# Shaping a nanobody against 4a-hydroxytetrahydrobiopterin dehydratase

How does a binder grip a surface that is part grease and part charge? On this bacterial 4a-hydroxytetrahydrobiopterin dehydratase, the site combined a helix bearing glutamates and asparagines, a cluster of phenylalanines and leucines, and an arginine at the end of the chain. Burying oily groups tends to pay, while burying polar ones carries a cost unless they find partners. Every effect on binding described here was a computed judgment of a predicted structure, and nothing was measured.

The target sequence: MTIPEHWTETDHLLTREFTFANFVEAVEFVNNILPLAERAQHHPDIDIYGYKHVRVKLTTHDAGHTVTEKDTALAAEINHLLR

The starting nanobody: EVQLVESGGGLVQPGGSLTLSCAASGFTIRYNAMAWYRQAPGKKRELVAGIYSIGVPEYMDSVKGRFTISRDNAKNSVYLQMNSLRAEDTAVYYCATATALIPGQGIFENLDLWGQGTLVTVSS

Residues are numbered sequentially along each chain, without an antibody numbering scheme. In the starting model, the binder's CDR1 and CDR2 loops lay along the target's helical stretch from V24 to P35, while CDR3 reached from there to the target's last residues, L81 to R83.

## 1. P103L

The first step made the substitution P103L in CDR3, and the modelled interaction got stronger. Proline had rested against the target's L82 alone. Leucine kept that contact and also reached the target's F18 and F20, so the longer, flexible side chain probably buried more of this hydrophobic cluster. This design became the current lead.

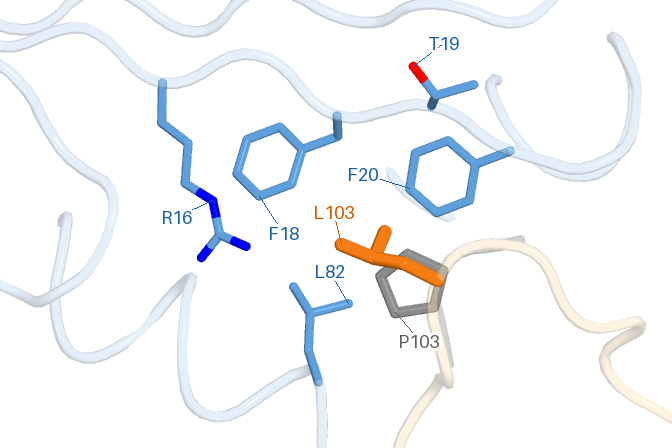
P103L is shown with the old side chain in gray, the new one in orange, and target residues including F18, F20 and L82 in blue. Each close-up shows one of several predicted models, with close polar atoms joined by dashes; the description keeps to bonds found in a majority of the models.

## 2. A33Y

With A33Y in CDR1, the modelled interaction became much weaker. Alanine had made a backbone hydrogen bond to the target's E28. The tyrosine variant could not be placed reliably on the target, leaving no new contacts to read, but a large ring may simply not have fitted where a methyl group did. Alanine stayed.

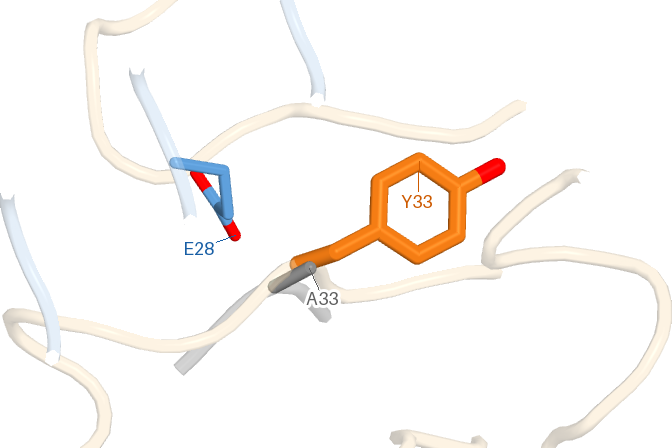
A33Y is shown with the target's E28.

## 3. L101G

Next came L101G in CDR3, which weakened the modelled interaction. Leucine had leaned on the target's F29 while its main chain hydrogen-bonded to that of the target's L81 and R83. With glycine, the binding geometry was uncertain. Glycine can make the same backbone bonds, so the likely costs were lost nonpolar surface and a floppier loop. The substitution was dropped.

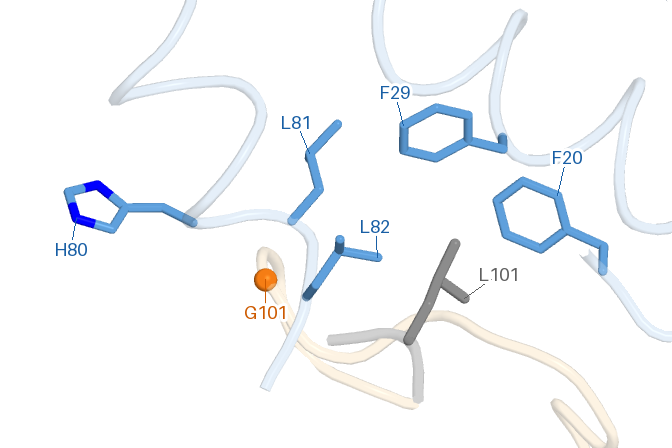
L101G is laid onto the earlier design's pose, with target residues including F29, L81 and L82.

## 4. D112N

The modelled interaction also weakened with D112N, near the end of CDR3. Aspartate had lain against the target's R83 and formed a salt bridge with it. Asparagine held no lasting contact with the target, and the binder's I54 also lost touch with the target's V24. Because asparagine is nearly the same size but neutral, this result pointed to the charge itself. The current lead kept D112.

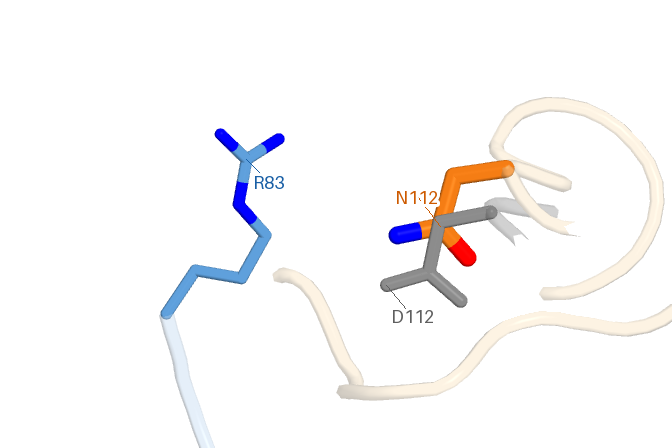
D112N appears with the target's R83.

## 5. L101V

Back at CDR3 position 101, L101V left the modelled interaction about the same. Valine preserved the main-chain bonds to the target's L81 and R83, and its side chain met the target's L82 instead of F29. Elsewhere, the binder's I54, I107 and N110 lost contacts with the target's V24, E28 and R83, respectively, at no evident net cost. Set beside glycine, this suggested that having a hydrophobic side chain mattered more than its exact shape. Leucine was retained.

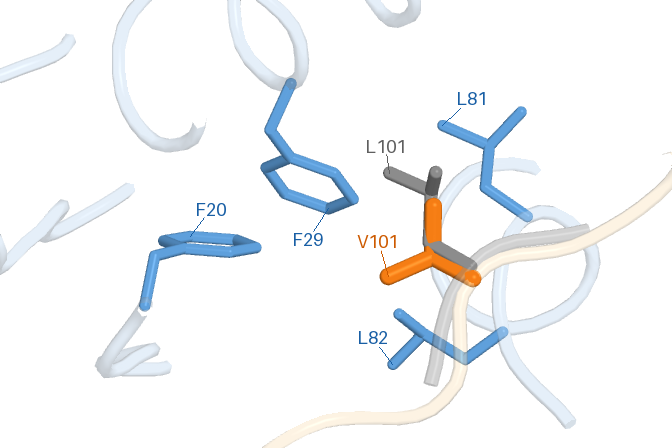
L101V is shown among the target's F20, F29, L81 and L82.

## 6. A33L/S53Y

This step paired A33L in CDR1 with S53Y in CDR2, and the modelled interaction got far weaker. Both original residues had made backbone hydrogen bonds to the target's E28, and the serine hydroxyl had bonded to the target's E28 and N31. No dependable arrangement emerged for the variant. Crowding against the helix would fit both this result and A33Y, although the two substitutions could not be judged separately. Neither was kept.

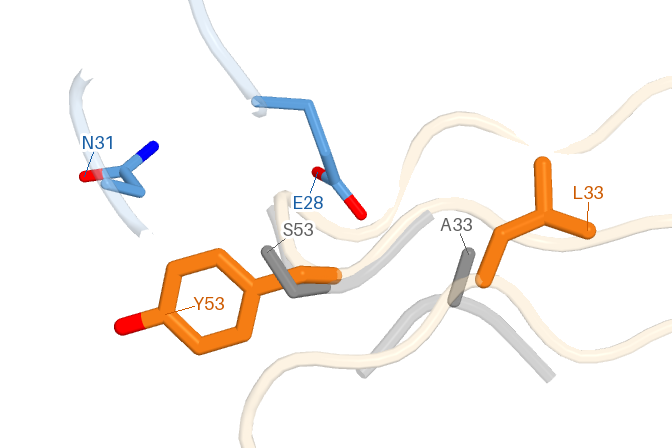
A33L/S53Y is shown with the target's E28 and N31.

## 7. Y52N

Y52N, in CDR2, greatly weakened the modelled interaction. Tyrosine had spread across the target's V24, E25 and E28 and hydrogen-bonded to E25. The asparagine variant had no trustworthy position on the target. Asparagine can form hydrogen bonds too, but it presumably lacked the reach and broad face needed to cover this part of the helix. Tyrosine remained.

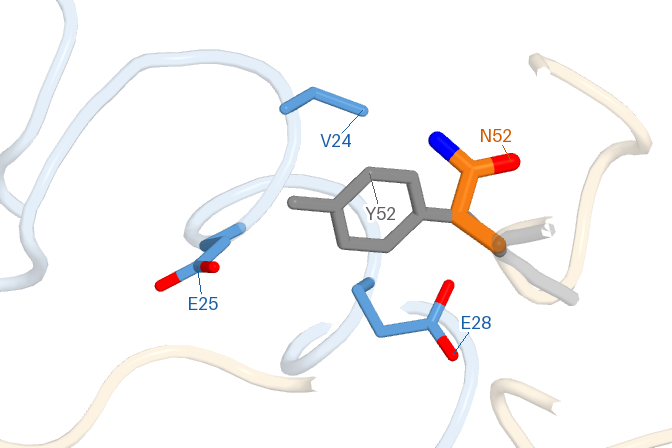
Y52N is overlaid on the earlier design's pose, beside the target's V24, E25 and E28.

## 8. D112G

When CDR3 received D112G, the modelled interaction turned much weaker. The substitution removed the carboxylate that had paired with the target's R83, and the prediction no longer settled on a convincing complex. The loss exceeded that with asparagine, perhaps because glycine loosened the loop as well as removing the charge. The current lead was unchanged.

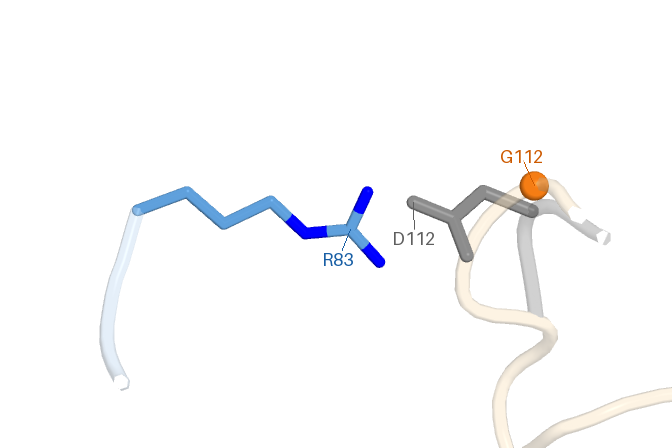
D112G is placed on the earlier design's pose, with the target's R83.

## 9. A100G

Another glycine substitution in CDR3, A100G, made the modelled interaction much stronger. Alanine had sat against the target's L82 and R83, whereas glycine only grazed L81 and R83. The gains appeared elsewhere: the binder's L101 now met the target's E28 and N32, and the binder's I54 gained a backbone hydrogen bond to E28. In exchange, the binder's A33 and I107 lost their contacts with E28, and its Y31 parted from the target's N31.

Removing a methyl group, or freeing the backbone, may have let the loops settle more favorably against the helix. A100G joined P103L in the current lead.

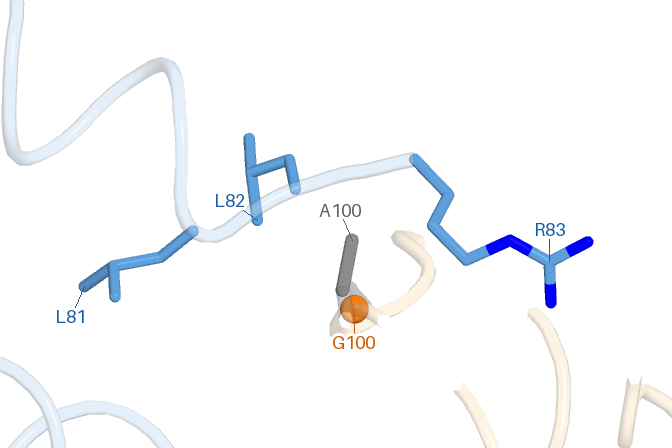
A100G is shown with the target's L81, L82 and R83.

## 10. R30E/E58K

Two charge reversals, R30E in CDR1 and E58K in CDR2, together strengthened the modelled interaction. Neither position held a consistent contact with the target before or after, although the binder's Y31 regained its contact with the target's N31. The contacts did not really explain the gain, and neither substitution could be credited alone. Both were carried forward into the current lead.

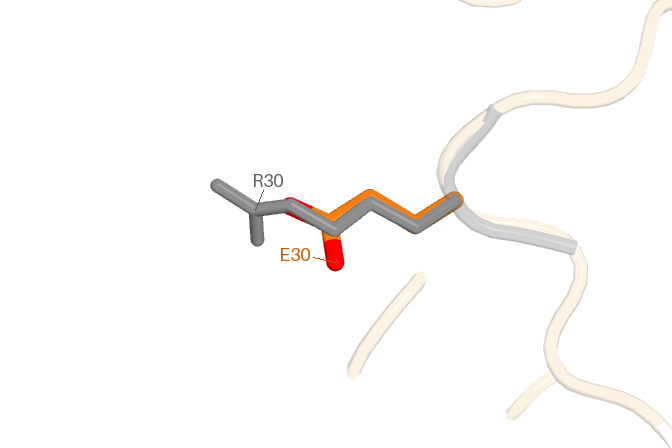
R30E is shown with no target residue near enough to be drawn.

## 11. Y31P/D112T

Combining Y31P in CDR1 with D112T in CDR3 gave a weaker modelled interaction. Tyrosine had covered the target's N31, N32 and P35, but proline only brushed E28 and N32. Threonine hardly reached the target's R83 and could not replace the salt bridge. Other contacts shifted both ways, with the binder's L101, for example, trading the target's N32 for F20. The lost ring, the lost charge or both could have been responsible, and the pair was set aside.

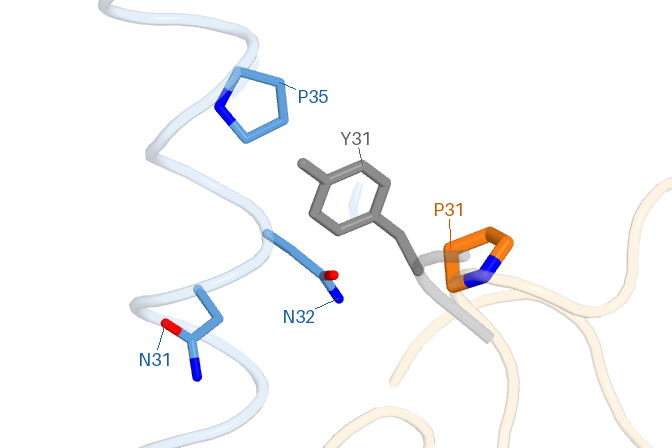
Y31P appears with the target's N31, N32 and P35.

## 12. I54Y/N110A

The modelled interaction got weaker with I54Y in CDR2 and N110A in CDR3. Isoleucine had touched the target's V27 and N31 and made a backbone hydrogen bond to E28. Tyrosine instead lay against the target's V24, V27 and E28 and bonded to the backbone of V24. Alanine preserved the backbone bond from position 110 to the target's R83.

Meanwhile, the binder's Y31, V56 and L101 all lost contacts along the helix. The ring may have displaced its neighbors, though a cost from N110A could not be excluded. Neither substitution was adopted.

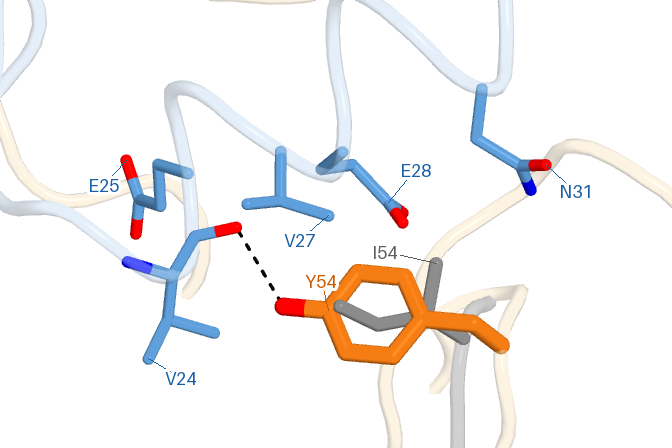
I54Y is shown with target residues including V24, V27, E28 and N31.

## 13. N110R

On its own, N110R in CDR3 weakened the modelled interaction. The backbone hydrogen bond to the target's R83 survived, as it had with alanine, but the new arginine brought a positive charge close to that of R83. Repulsion was the plausible cost for this particular side chain, and asparagine stayed.

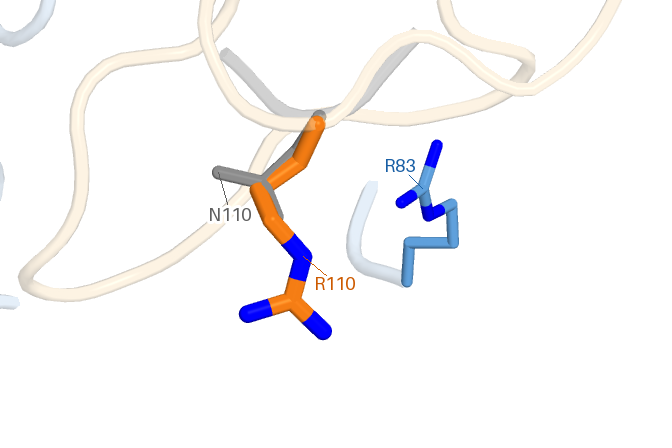
N110R is shown beside the target's R83.

## 14. Y31D/Y52V

Replacing tyrosines in CDR1 and CDR2 with Y31D/Y52V left the modelled interaction far weaker. Where the binder's Y31 had covered the target's N31, N32 and P35, aspartate merely skimmed E28 and N32, putting one acid near another. Valine still touched the target's V24 and E28 but gave up the contact and hydrogen bond with E25. The binder's I54 and L101 also lost helix contacts. The result was consistent with a need for broad rings along this helix, without showing each one's share. Both tyrosines were kept.

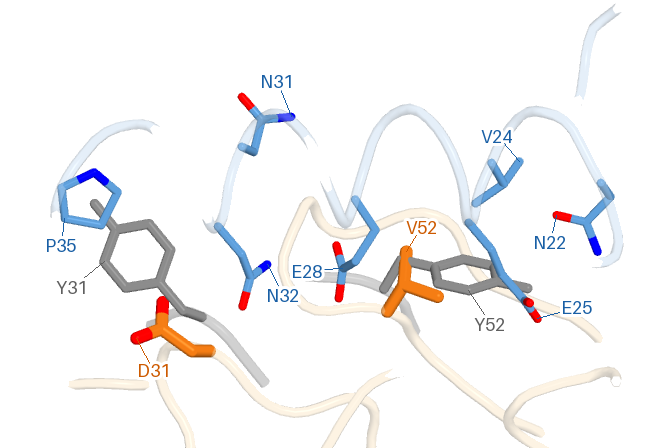
Y31D/Y52V is shown with target residues including V24, E25, E28, N32 and P35.

## 15. T99V/D112W

With T99V/D112W, both in CDR3, the modelled interaction became much weaker. Valine pressed against the target's R83, which threonine had only grazed, but tryptophan lost the salt bridge and found no stable partner. The binder's Y31 and L101 also lost contacts with the target's helix. Given the earlier results at position 112, the missing carboxylate probably contributed, and the bulky ring or the valine may have added to the loss. The pair was discarded.

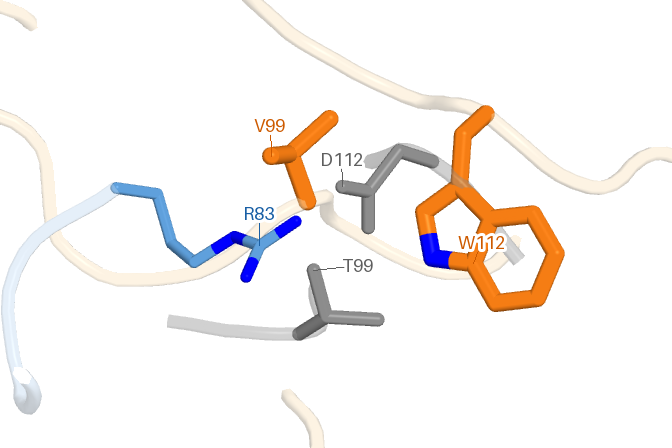
T99V/D112W appears with the target's R83.

## 16. Y52L/T99I

Y52L in CDR2, together with T99I in CDR3, sharply weakened the modelled interaction. Tyrosine had covered the target's V24, E25 and E28, and threonine had lightly touched the target's R83. The variant's placement was too uncertain to interpret. Leucine offers neither a flat ring nor a hydroxyl for E25, which fitted the other losses at position 52, though T99I was never tested alone. The current lead stood.

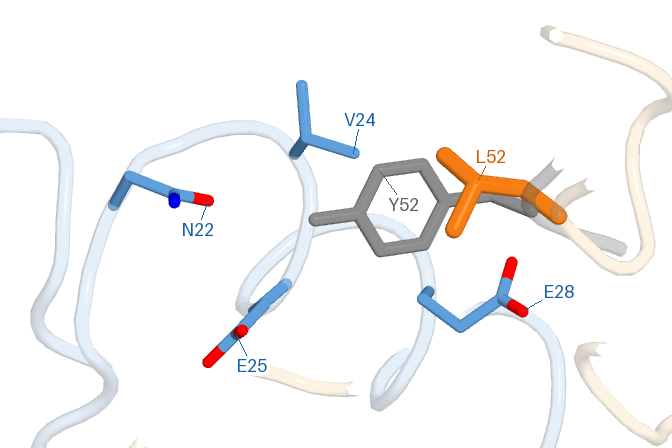
Y52L is shown with the target's N22, V24, E25 and E28.

## What this target wants from a binder

The best design overall came from step 10 and carried R30E/E58K/A100G/P103L. Its modelled interaction was much stronger than that of the starting nanobody, and its interface was predicted with confidence.

The final sequence: EVQLVESGGGLVQPGGSLTLSCAASGFTIEYNAMAWYRQAPGKKRELVAGIYSIGVPKYMDSVKGRFTISRDNAKNSVYLQMNSLRAEDTAVYYCATATGLILGQGIFENLDLWGQGTLVTVSS

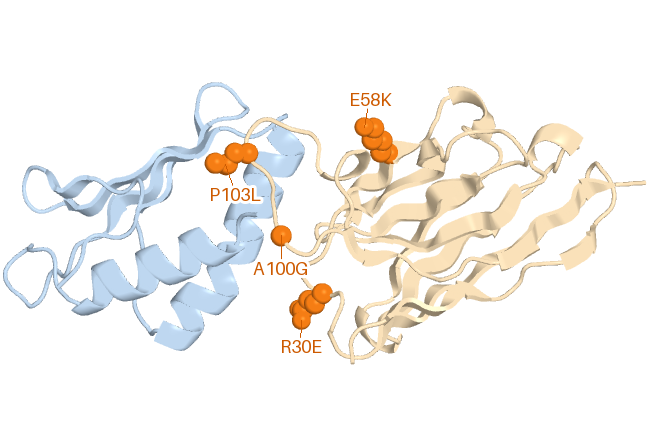
The whole final complex is shown with the target in pale blue, the binder in pale orange, and the side chains that differ from the start as orange spheres.

Along the target's helix, the predictions favored tyrosine at binder position 52, providing both a broad face and a hydrogen bond to the target's E25. They also supported the binder's Y31, S53 and I54, though only through paired substitutions.

At the target's hydrophobic cluster, they favored leucine at binder position 103 and leucine or valine at 101, whose backbone paired with the end of the target chain. Next door, glycine at 100 gave the largest predicted gain despite making little contact itself. Opposite the target's R83, they favored the negative charge of the binder's D112. The binder's E30 and K58 were favored as a pair, for reasons that remained unclear.

The changes to avoid in the binder, according to these predictions, were bulk at 33, loss of the tyrosine at 52, glycine at 101, a positive charge at 110 and removal of the acid at 112.